Residue replacements in a minibinder against a Crocinitomicaceae four helix bundle protein

The starting design is a 65-residue minibinder that lays two helices and their connecting loop against a four helix bundle protein from Crocinitomicaceae. All structures and binding effects here are computed, not measured, so they may be mistaken.

Target sequence: MKPQDIKERSFEFALETLKLCKIIAENEREYIITKQLSRSSTSVGANIREARNAVSKNDFIHKLAISQKECDESLYWLELLTEFIERDYVEIVKLRKEALELLLILSSIILKTKQNANWKKR

Starting binder: MSPEEFLRVLAELEEFFLEYHARSRARGLPPLDPERFMELVAFFFGNEGDPEVERSIERMKRRAR

The binder mainly covers the target's helical stretch from V93 to Q115. Binder helix 1 sets V9, E12, L13, F16 and Y20 along it, and loop residues L29 and P30 cover one end. From helix 2, F37, L40, F44 and F45 meet a hydrophobic patch made of target F60, L104, I105 and I109.

1. E12Q with R27E ranks far worse than the start. Binder E12 lies against target L111 and hydrogen-bonds to Q115, while binder R27 grazes target E79 and R96. Glutamine removes a charge, and glutamate at 27 might repel E79. The variant has no reliable modelled placement, however, and the two effects cannot be separated.

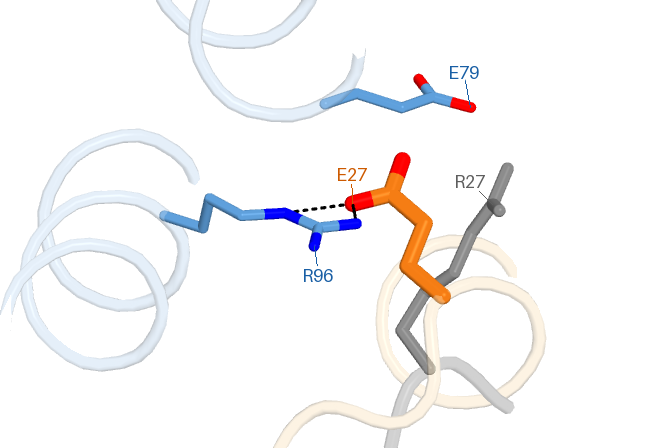
R27E near target E79 and R96, with the old side chain in gray, the new one in orange and target residues in blue. In every panel, a dashed line is a polar contact in that particular model; only those that persist from model to model count as bonds in the text.

2. With R36D, the modelled interface deteriorates sharply. In the start, this helix 2 arginine forms a salt bridge with target E101, despite sitting near the target's positive R9 and K97. Aspartate leaves the docking uncertain. Probably, trading the bridge for a short acid facing E101 costs more than relieving the positive crowding returns.

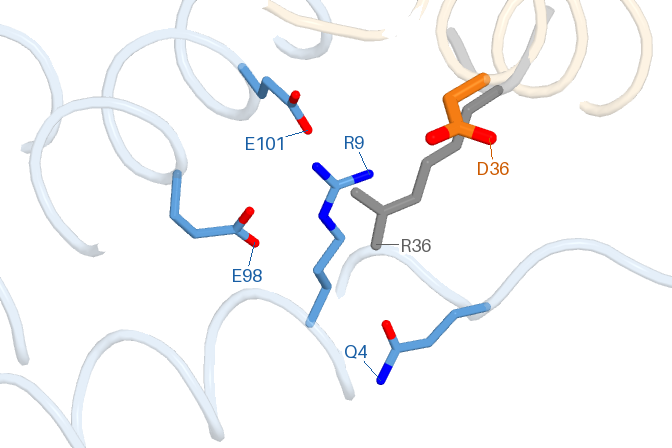
R36D, overlaid on the earlier pose, with target R9, E98 and E101.

3. F45D heavily underperforms the start in silico. The helix 2 phenylalanine rests on target I109 and K112, and no dependable complex emerges without it. Aspartate could in principle pair with lysine, but it is a poor cover for isoleucine, which suggests that this site needs nonpolar surface.

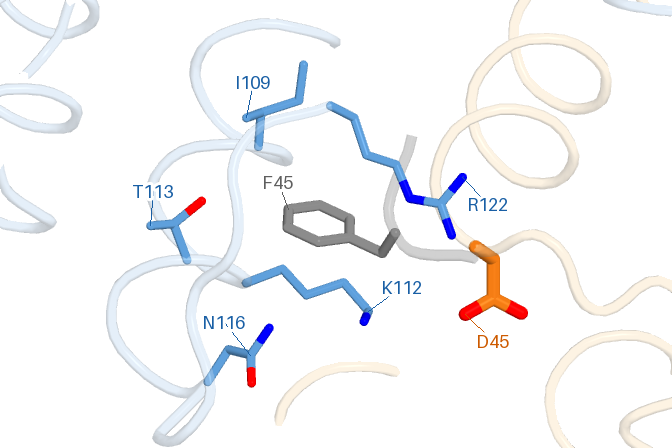
F45D, superimposed on the earlier pose, among target I109, K112, T113 and N116.

4. G46D plus N47M ranks worse than the start. Both sit in the loop after binder helix 2 without a persistent hold on the target, and the variant's placement is unclear, so contacts do not explain the result. Losing glycine may restrict the turn's backbone.

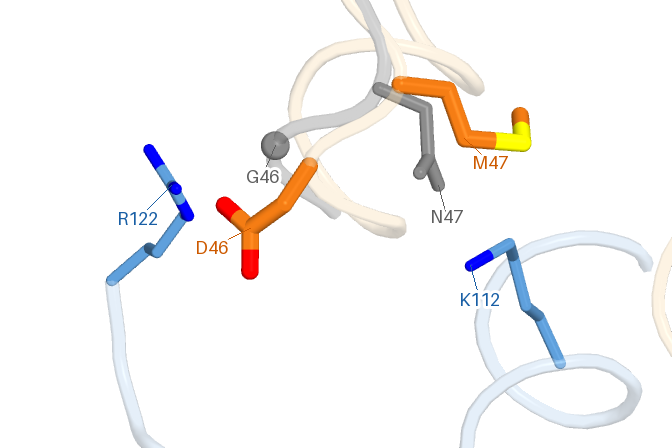
G46D and N47M, overlaid on the earlier pose, near target K112 and R122.

5. E12Q paired with V41D is predicted to diminish binding greatly. Binder E12 normally engages target L111 and Q115, and V41 on binder helix 2 just brushes target S108. No trustworthy arrangement is found for the variant. A carboxylate beside the hydrophobic interface could be costly, but E12Q also appears in variant 1 and may contribute to both losses.

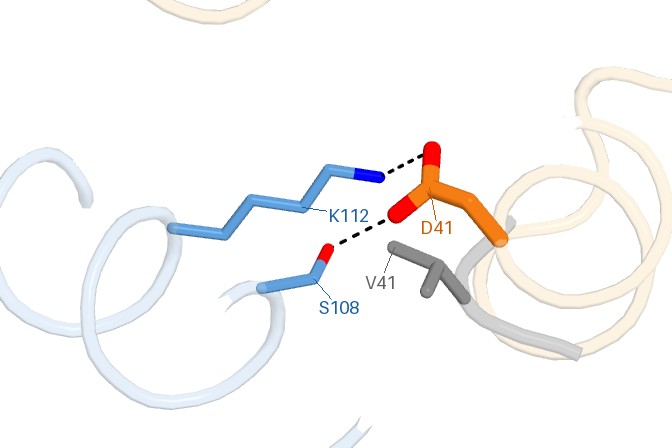
V41D beside target S108 and K112.

6. L32Y and F45M together rank far below the start. Binder loop residue L32 lightly touches target K97, E101 and L104, while binder F45 covers target I109 and K112. Tyrosine may crowd the loop, and methionine lacks the ring's broad face, but with the docking unresolved either could be responsible.

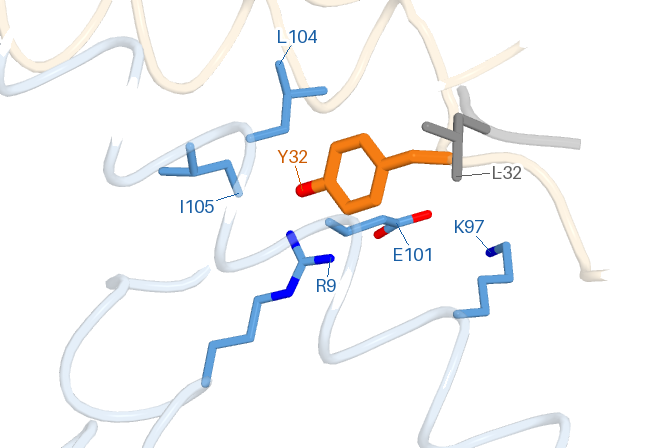
L32Y, placed on the earlier pose, with target K97, E101, L104 and I105.

7. Under F16L and Y20M, the modelled interface deteriorates badly. On binder helix 1, F16 covers target S107, S108 and L111, and Y20 lies across target L100, L103 and L104. The variant finds no convincing position, perhaps because removing both rings strips too much surface from this helix.

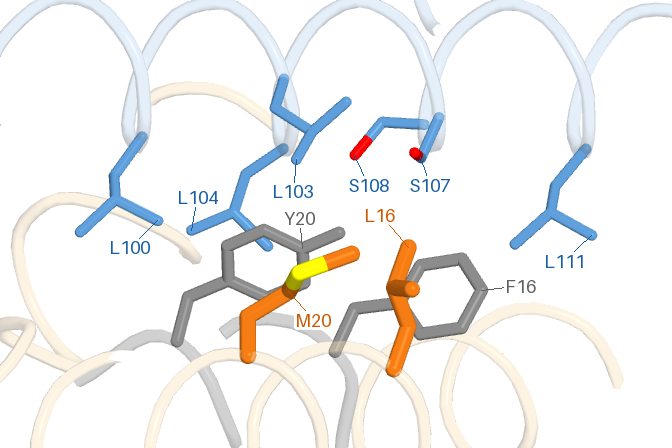
F16L and Y20M facing target L100, L103, L104, S107, S108 and L111.

8. L40A with F44V underperforms the start in silico. Both shrink side chains on binder helix 2, where L40 meets target I105 and F44 reaches target F60 and I109. The resulting complex is too uncertain to read, and this pair by itself cannot say which truncation matters.

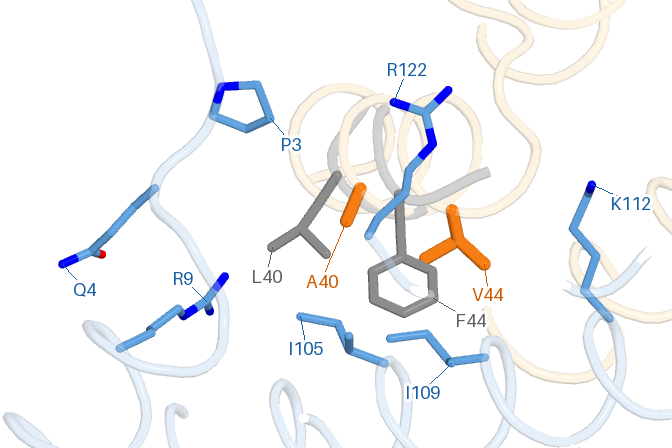
L40A and F44V, overlaid on the earlier pose, with target P3, R9, I105 and I109.

9. L40A alone ranks far better than the start and becomes the best design so far. Alanine still contacts target I105, while binder F17 gains contact with target L104 and binder F43 with target D5. The smaller side chain plausibly lets both helices settle more snugly. This also points to F44V as the liability in variant 8, presumably because valine cannot match the ring's reach.

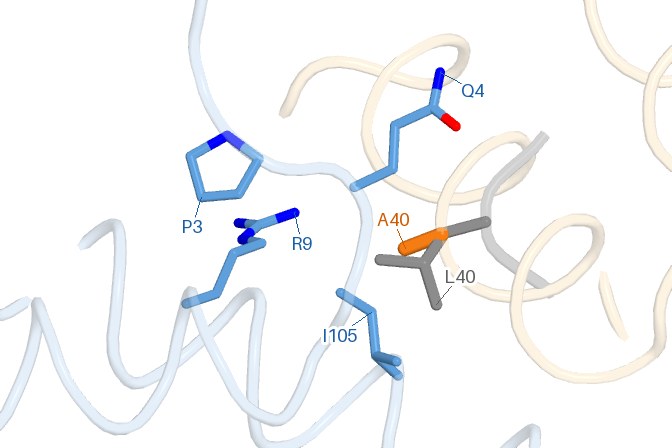
L40A with target P3, Q4, R9 and I105.

10. Adding F6K and S24A is predicted to boost binding, and both are carried forward with L40A. On binder helix 1, F6 skims target K112 whereas lysine makes no lasting contact, and position 24 grazes target L100 before and after. Elsewhere, binder D33 gains a backbone hydrogen bond to target E101, and binder N47 loses a hydrogen bond to target K112. Alanine may steady the helix and lysine may suit an exposed site, but neither is tested alone.

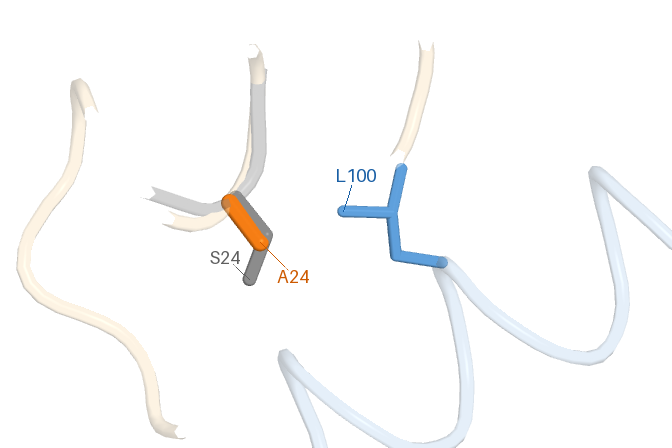
S24A next to target L100.

11. A24L with D33P ranks far worse than the best design so far. Binder A24 sits at the edge of target L100, and loop residue D33 makes the backbone hydrogen bond to target E101. Leucine may be too bulky, while proline removes a backbone NH and constrains the loop. Both explanations are tentative, as the variant cannot be placed reliably.

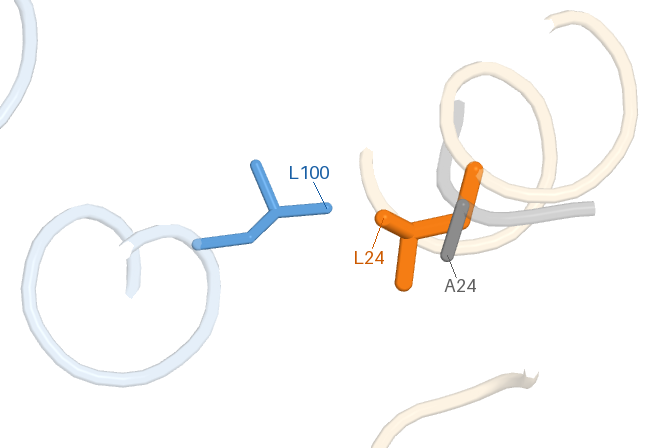
A24L, superimposed on the earlier pose, beside target L100.

12. Y20M on its own strongly underperforms in silico. In the best design so far, the tyrosine covers target L100, L103 and L104 and hydrogen-bonds to S107. Methionine keeps only L100 and L103, and binder L32 also loses touch with target L100. A broad, rigid ring appears to span this leucine patch better than a flexible chain does.

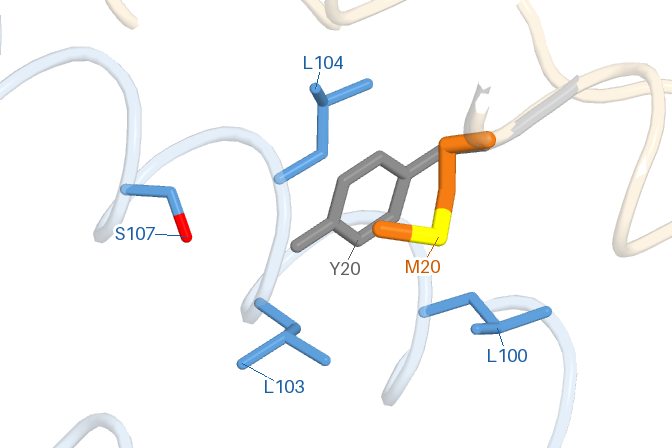
Y20M against target L100, L103, L104 and S107.

13. E12N combined with F17V is predicted to diminish binding severely. Binder E12 contacts target L111 and Q115, and binder F17 leans on target L104. Both replacements are shorter and less favorable in a helix, so reach or helix 1 stability could suffer. The modelled placement is too doubtful to tell.

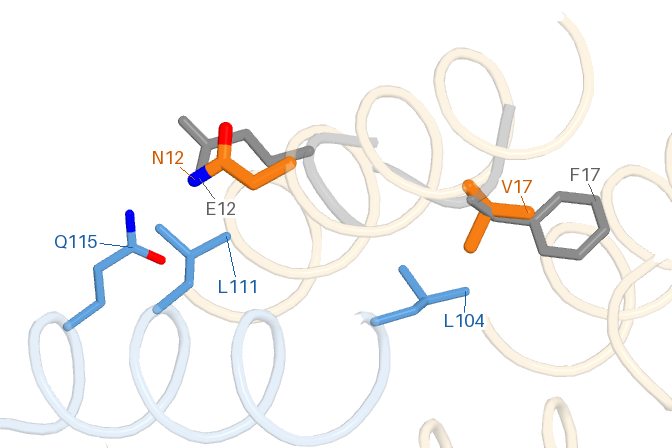
E12N and F17V, overlaid on the earlier pose, with target L104, L111 and Q115.

14. L13H ranks worse than the best design so far. Histidine keeps this helix 1 position against target S108 and adds a hydrogen bond to it, while binder R36 now sits against the like-charged target K2. The new bond probably does not repay the cost of partly burying a polar ring.

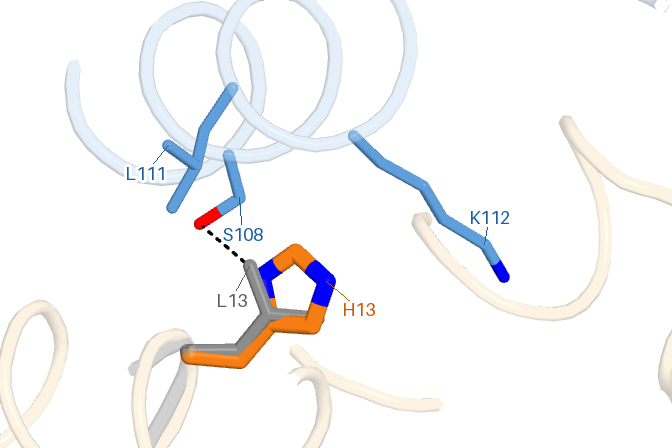
L13H with target S108, L111 and K112.

15. With F16L and P30G, the modelled interface improves, and both replacements are kept. Binder position 16 shifts from target S107, S108 and L111 to L104 and S107. Glycine gives up proline's packing on target V93 and K97, only brushing the latter, but binder L29 and L32 now press against K97. Hydrogen bonds from binder E12 and Y20 to target Q115 and S107 disappear, as does a salt bridge from binder R23 to target D72. Better nonpolar fit may outweigh those losses, though neither replacement can be credited separately. Leucine's acceptability here fits Y20M being the main problem in variant 7.

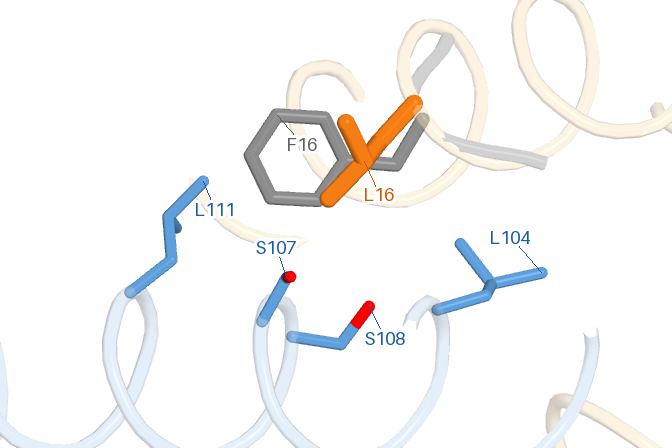
F16L among target L104, S107, S108 and L111.

16. F45M with N47F underperforms variant 15 in silico. Methionine keeps target K112 but loses I109, and the new loop phenylalanine finds no steady partner where asparagine grazed K112. The hydrogen bonds from binder E12 and Y20 return and binder L16 reaches target S108, but binder V9, E12 and L29 lose packing on target Q115, L111 and K97, respectively. Uncovering I109 is a plausible cause, consistent with variants 3 and 6, although F45M is never tested alone.

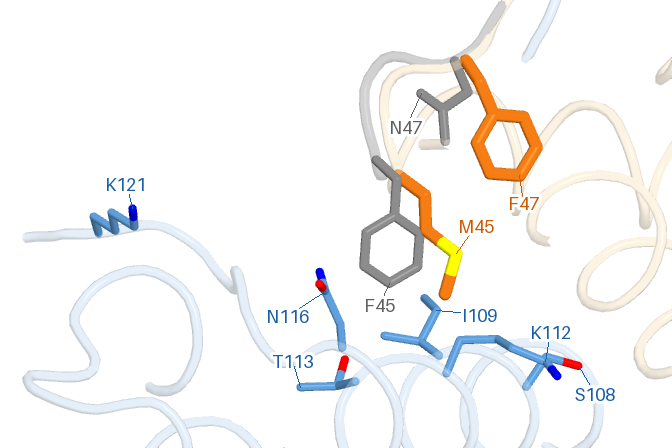
F45M and N47F near target I109, K112, T113 and N116.

The best design overall is variant 15, which carries F6K, F16L, S24A, P30G and L40A. It ranks far better than the start and has a confidently predicted interface.

Final binder: MSPEEKLRVLAELEELFLEYHARARARGLGPLDPERFMEAVAFFFGNEGDPEVERSIERMKRRAR

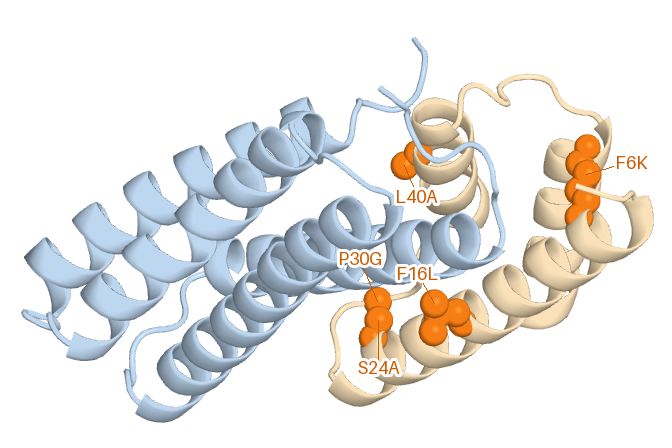
The whole final complex, with the target in pale blue, the binder in pale orange and side chains that differ from the start as orange spheres.

For this target, the predictions favor nonpolar coverage of the strip formed by L100, L103, L104, I105 and I109. Binder Y20, F37, F44 and F45 supply it, and the variants support keeping aromatic rings at 20, 44 and 45, while 37 is untested. Fit matters more than bulk: alanine is strongly preferred to leucine at binder position 40, leucine is preferred to histidine at 13, and leucine at 16 and alanine at 24 both belong to favorable pairs. Beside the strip, the predictions favor arginine at binder position 36, which pairs with target E98 and E101 in the final model.

They disfavor aspartate at binder positions 36 and 45 and, less certainly because the changes come in pairs, shortening 12 and 17 or combining bulk at 24 with proline at 33. Extra hydrogen bonds are not enough to lift a design's rank here, so avoid trading close hydrophobic packing for them.